# Fitting a minibinder to a Fis family transcriptional regulator

A binder at this site has to cover a nonpolar patch while accommodating the charged and polar groups around it. The target, a Fis family transcriptional regulator from Paraburkholderia, offers L19, A20, L23, V26, A27 and L37 on a mostly helical surface. Beside them lie its acidic E16 and E40, basic R43, and polar H22, H32, N34 and H36.

The target sequence, which may be one domain of the protein, is: MTKALLLPMDRASASEQSLAIHLALVACRSGHGNGHLINELMRAVYLSWFLQRAGFGSRPVEQFRIAEYAVEATLARAHECGEWRLPGDTIDDFEALVALYDSQLAGVPLHEVLAAERKLRAFLAGNASSPISMKA

The starting design, a minibinder of 63 residues, is: MTALEKFLADLGEGGREATKELFRDALRYLENPDASISERLYWLYLQLREWLPEDEIKAFVKQ

Here is the predicted structure of the unmutated complex.
């Protein structure tokens, strides 16, 4: 493991990723989402979950489930009638989770972020419906 | 109120300024593909551009 991997990603990279997620959230809460922006939000939910499971964060598992539900509900609605909008009653919980993700990007060692990304890729390649454990 | 102004209304002053920088970088890259830009931010710009008018974006970055 190189010494750079023991440090957080550089601040510019963390800021760029945080901005991307915040803008995706604003677009999707206002009804101007699309499949790409919702995918950005889904990635943020699952990566923040994997980082918390690795010891970086302490939010209730229910906040991750509500955010996952919000993404799934938006995809279902978009399929049925073309509306790409997060359910209004999930926005506060989603914003809190994005705030957790911001702090994780700013402070978590880079190798842990890379490990979380590998876990996300493994989940997406598998057959499980959700990586969020009932035993959290 | 324009579509862009509605979008920007949900951002704080820091988020608004960061968005202006993103739009400025994206417009520069469109005019000169050798210009430096984050691929993630450029891809994000393309998604937002699907519904935010380019003329509103250009006016915003000039402020």
């Amino acid at each position: 493991m190189t010494k750079a991997l023991l440090l957080p990603m550089d601040r510019a990279s963390a800021s760029e990723q945080s901005l991307a997620i915040h803008l995706a959230l604003v677009a999707c809460r206002s009804g101007h989402g699309n499949g790409h922006l919702i995918n950005e939000l889904m990635r943020a939910v699952y990566l923040s979950w994997f980082l918390q499971r690795a010891g970086f964060g302490s939010r209730p598992v229910e906040q991750f489930r509500i955010a996952e539900y919000a993404v799934e509900a938006t995809l279902a609605r978009a399929h049925e009638c073309g509306e790409w909008r997060l359910p209004g009653d999930t926005i506060d919980d989603f914003e809190a989770l994005v705030a957790l993700y911001d702090s994780q990007l700013a402070g978590v060692p880079l190798h842990e972020v890379l490990a979380a990304e590998r876990k996300l890729r493994a989940f997406l390649a598998g057959n499980a419906s959700s990586p969020i454990s009932m035993k959290a | 109120m324009t579509a862009l102004e509605k979008f920007l209304a949900d951002l704080g002053e820091g988020g608004r300024e960061a968005t202006k920088e993103l739009f400025r970088d994206a417009l520069r890259y469109l005019e000169n593909p050798d210009a430096s830009i984050s691929e993630r931010l450029y891809w994000l710009y393309l998604q937002l551009r699907e519904w935010l008018p380019e003329d509103e974006i250009k006016a915003f970055v000039k402020q």

All structures and effects on binding here are computed rather than measured. Each variant is compared with the template, meaning the best design so far, which at first is the starting design.

## 1. E50D

Binder E50, on helix 3, only grazes target N34. Shortening it to aspartate is predicted to impair binding severely. No reliable bound arrangement emerges, and so faint an original contact does not explain so large an effect. The template keeps E50.

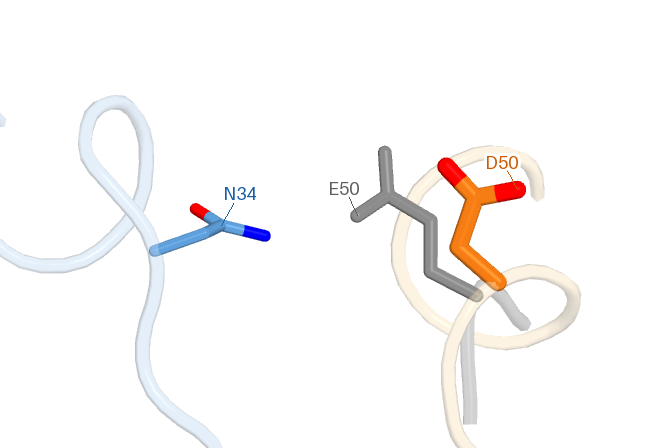
E50D is laid onto the template's pose near target N34, with the old side chain gray, the new one orange and target residues blue. Here and below, any dashes link polar atoms that lie close in one sampled model; the text counts only contacts that most of the models share.

## 2. L44F

On helix 3, binder L44 rests against target A20 and L23. With phenylalanine here, the variant is predicted to bind far more weakly. It cannot be placed on the target with confidence, possibly because a rigid ring needs more room than this spot allows. The edit is dropped.

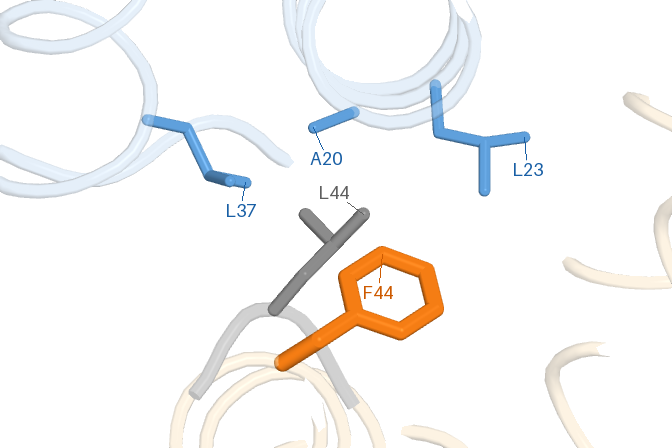
L44F is overlaid on the template's pose beside target A20, L23 and L37.

## 3. W51K

This edit puts lysine in place of binder W51, a helix 3 residue lying against H32 in a target loop. The exchange is computed to be strongly unfavorable. The bound geometry is uncertain, but a flexible, charged chain is probably a poor substitute for a broad aromatic face. W51 stays.

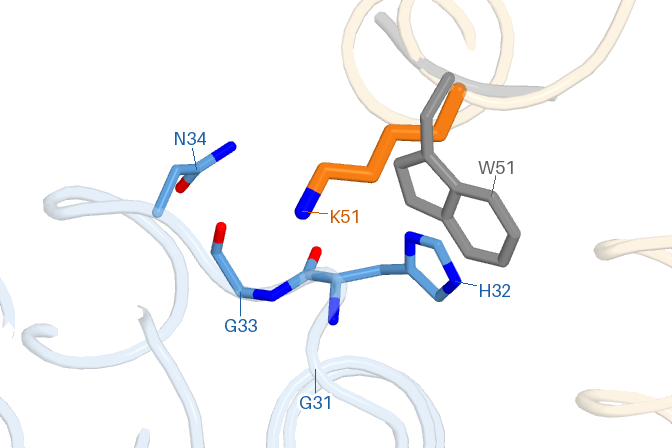
W51K is laid onto the template's pose near target G31, H32, G33 and N34.

## 4. W51H

Histidine now replaces the same binder tryptophan beside target H32. This is expected to hurt binding badly, and it yields no dependable model of the complex. Histidine is aromatic but smaller and more polar, which suggests that a ring alone is not enough. The template is unchanged.

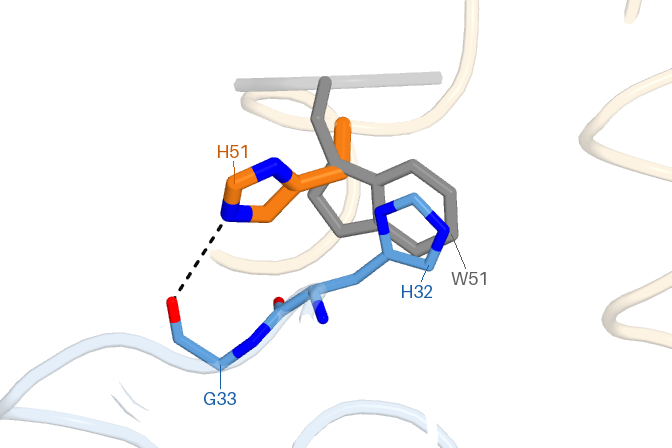
W51H is shown with target H32 and G33.

## 5. R40W

Binder R40, on helix 3, forms a salt bridge with target E40. Substituting tryptophan is predicted to impair binding. New contacts cannot be assigned reliably; the bulky indole may give up the charge pairing without supplying a well-placed polar contact in return. R40 remains.

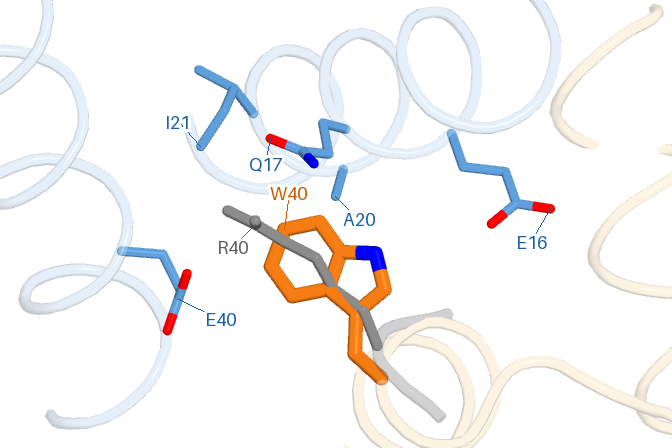
R40W appears among target E16, Q17, A20, I21 and E40.

## 6. L22Y

From helix 2, binder L22 meets target L19. The tyrosine variant is predicted to bind more weakly. Its position on the target is unresolved, though a longer side chain with a polar tip could disturb the fit between the leucines. The template retains L22.

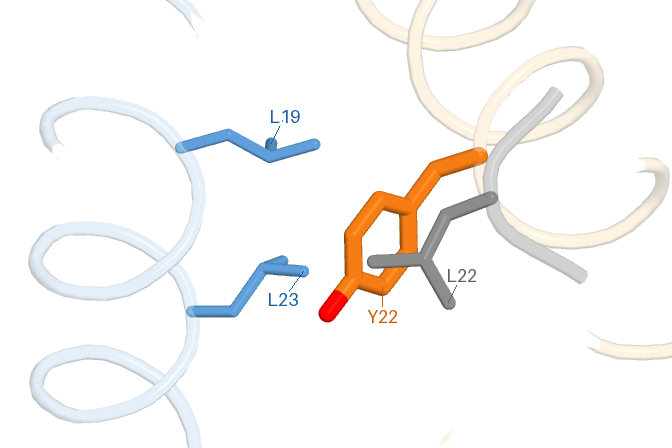
L22Y is superimposed on the template's pose with target L19 and L23.

## 7. A18L

Binder A18, also on helix 2, sets its methyl group against target L19. Enlarging it to leucine is computed to be unfavorable. No convincing complex results, perhaps because the helices approach too closely here to admit extra carbons. Alanine is kept.

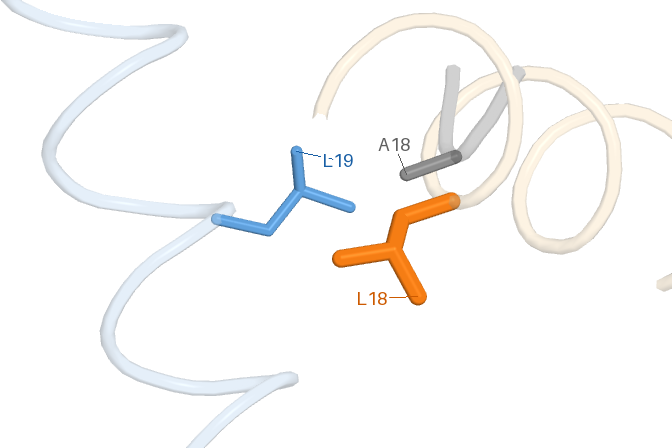
A18L is shown next to target L19.

## 8. L48Y

Binder L48, on helix 3, makes only glancing contact with target L23 and A27. Tyrosine in its place is expected to hurt binding greatly. The model gives no trustworthy placement, but pushing a ring and its hydroxyl toward a nonpolar surface could cause crowding and strip water from a polar group. L48 stays.

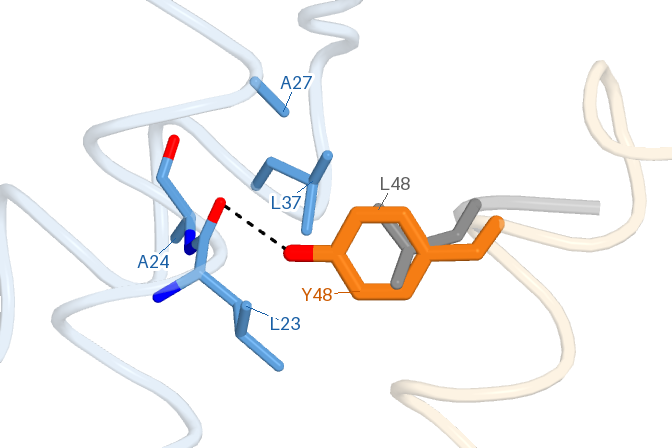
L48Y is drawn with target L23, A24, A27 and L37.

## 9. L41E

Glutamate replaces binder L41, which leans on target E16 from helix 3. The variant is predicted to bind much more weakly, and its bound arrangement is unclear. A likely cause is that the edit removes nonpolar surface while bringing negative charges together. It is not carried forward.

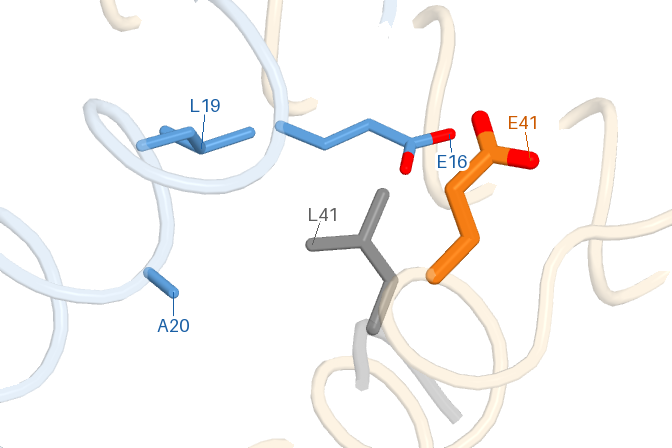
L41E is shown beside target E16, L19 and A20.

## 10. L44I

Binder L44, in contact with target A20 and L23, becomes its isomer isoleucine. This is predicted to improve binding greatly, and the variant becomes the template.

I44 keeps those contacts and also reaches target E40. Nearby, binder S38 now nestles against target E16, and binder L41 against target L19 and A20. Isoleucine branches closer to the backbone than leucine does, which may let helix 3 seat more snugly. Together with L44F, this suggests that shape matters here beyond simple hydrophobicity.

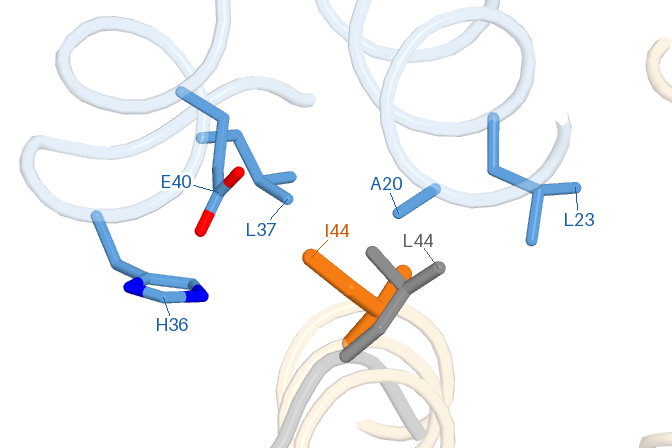
L44I appears with target A20, L23, H36, L37 and E40.

## 11. A18W

On the new template, tryptophan replaces binder A18 opposite target L19. The edit is computed to be highly unfavorable. No clear bound structure is found, but the leucine and tryptophan results both fit a gap with room for only a small side chain. A18 remains.

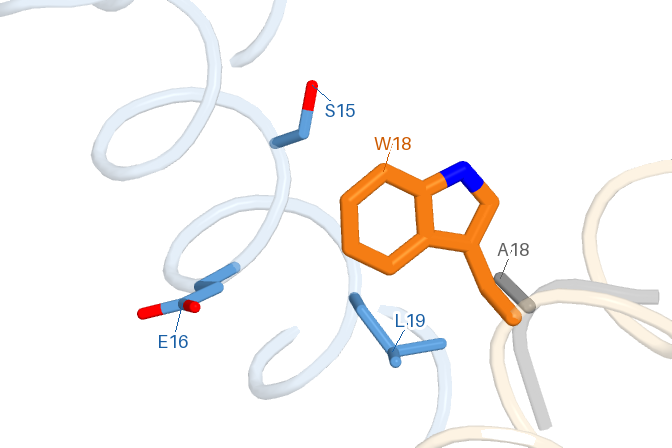
A18W is shown with target S15, E16 and L19.

## 12. G15F

Binder G15, on helix 2, has no consistent contact with the target. With phenylalanine there, the variant is predicted to bind more tightly, so G15F joins L44I in the template.

The ring lies across target S18, L19 and H22, probably burying surface that glycine leaves open. Elsewhere, binder W43 gains a hydrogen bond to target H36 and binder Q47 settles against target N34. Binder S38 loses both its hydrogen bond and its packing with target E16, a cost the gains apparently outweigh.

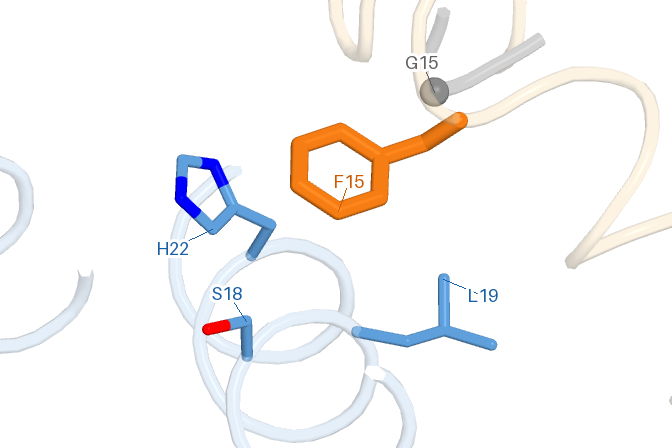
G15F is drawn beside target S18, L19 and H22.

## 13. W43S

Binder W43, on helix 3, both presses against target H36 and hydrogen-bonds to it. Cutting it back to serine is expected to help binding, and the template now carries L44I/G15F/W43S.

S43 scarcely reaches target H36, while binder S38 regains its hydrogen bond to target E16. Removing the bulky ring may let the helix and adjoining loop settle better, although the contacts do not fully explain the gain. A visible contact is not necessarily a net benefit.

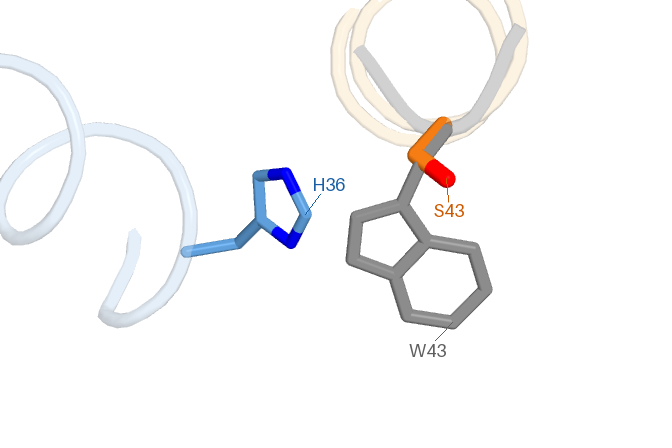
W43S is shown next to target H36.

## 14. L48F

In the current template, binder L48 sits against target L23. Changing it to phenylalanine is predicted to impair binding. Yet the ring keeps that contact and adds target A27 and L37, so contacts alone do not account for the result. Since tyrosine also fares poorly, aromatic bulk may strain the fit even without a hydroxyl. Leucine is retained.

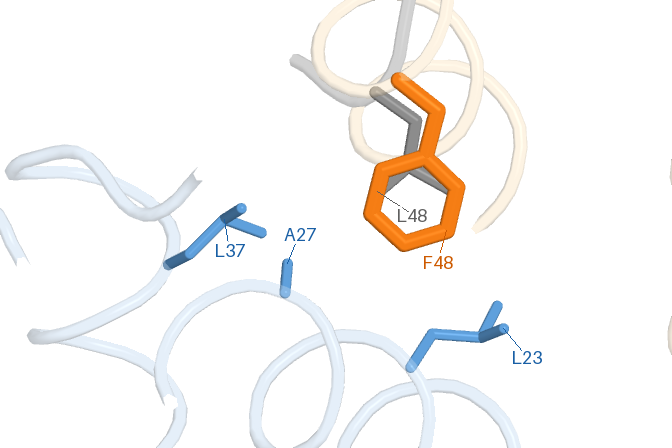
L48F appears with target L23, A27 and L37.

## 15. W51F

Binder W51, which now touches target A27 as well as H32, becomes phenylalanine. Predicted binding is essentially unchanged. F51 holds the same contacts, so a largely nonpolar ring seems sufficient, something neither lysine nor histidine offers on the starting design. The template keeps W51.

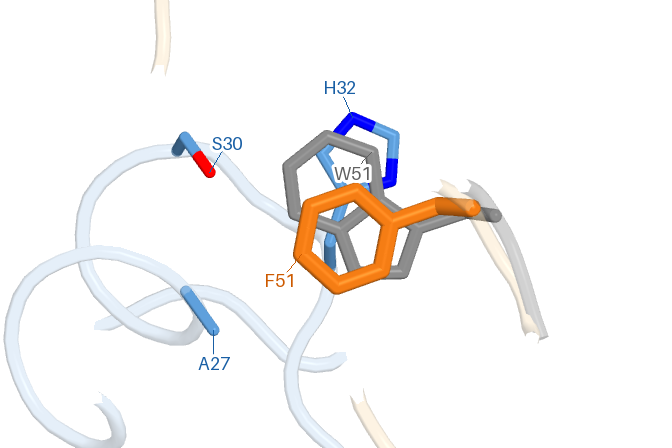
W51F is shown with target A27, S30 and H32.

## 16. R40Y

Binder R40 now touches target A20 and pairs with target E40, while lying near the like charge of target R43. Replacing it with tyrosine is computed to be about neutral, and R40 stays.

Y40 fits against target Q17, A20 and E40 and hydrogen-bonds to that glutamate. Binder Q47 gains a hydrogen bond to target H36, while binder D10 loses touch with target V26. The new contacts and relief of repulsion may offset the lost salt bridge. Tryptophan, tested on the starting design, may be the wrong shape for that trade.

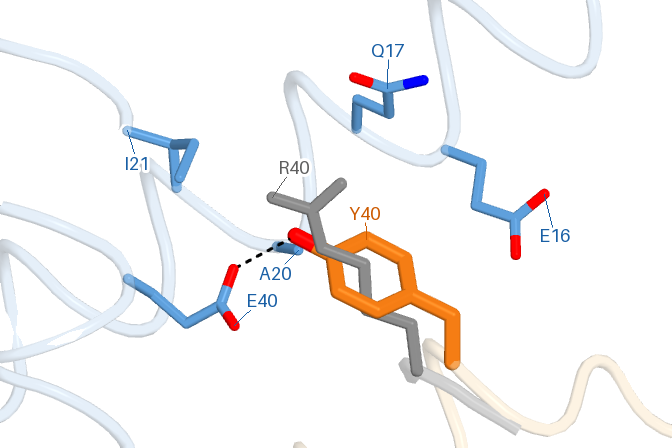
R40Y is drawn among target E16, Q17, A20, I21 and E40.

## 17. F7W

From helix 1, binder F7 covers target L23, V26 and A27. The tryptophan variant is predicted to bind far more weakly. W7 still meets target L23 and V26 but loses A27, and binder D10 parts from target V26. The larger ring plausibly shifts helix 1 out of its close fit. F7 is kept.

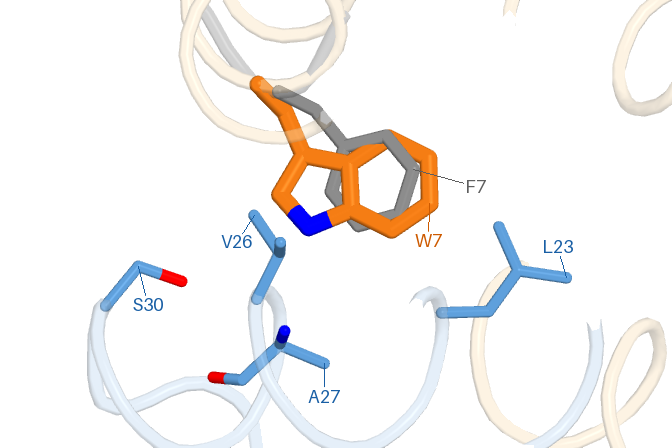
F7W is shown beside target L23, V26, A27 and S30.

## What the target favors

The best design overall carries G15F/W43S/L44I. It is predicted to bind far more tightly than the starting design, and its interface is modelled with confidence.

Its sequence is: MTALEKFLADLGEGFREATKELFRDALRYLENPDASISERLYSIYLQLREWLPEDEIKAFVKQ

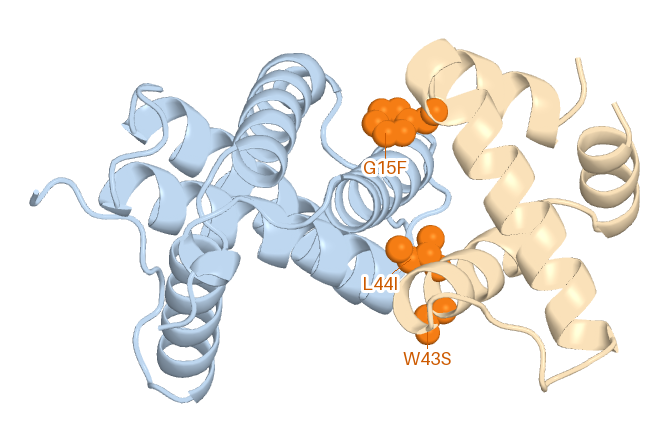
The whole final complex shows the target in pale blue and the binder in pale orange, with the side chains changed by G15F/W43S/L44I as orange spheres.

The predictions favor closely fitted nonpolar side chains over the middle of the site. Binder F7 and L11 cover the region around target L23 and V26, while binder F15, A18, L22 and L41 surround target L19. Isoleucine is the preferred side chain tried at binder position 44, spanning target A20, L23, L37 and E40, with leucine beside it at position 48. Either tryptophan or phenylalanine serves at binder position 51, against target A27 and H32.

At the polar rim, the favored design has hydrogen bonds from binder S38 to target E16 and from binder Q47 to target N34, though neither binder residue is edited here. Arginine and tyrosine at binder position 40 perform similarly, each making a polar contact with target E40. Serine is preferred to tryptophan at binder position 43, and glutamate to aspartate at position 50.

The predictions argue against the bulkier replacements tried at binder positions 7, 18, 22, 44 and 48, as well as tryptophan at 40, glutamate at 41, and lysine or histidine at 51. Among these variants, added bulk is expected to help only at binder position 15, where a ring reaches target surface that glycine cannot.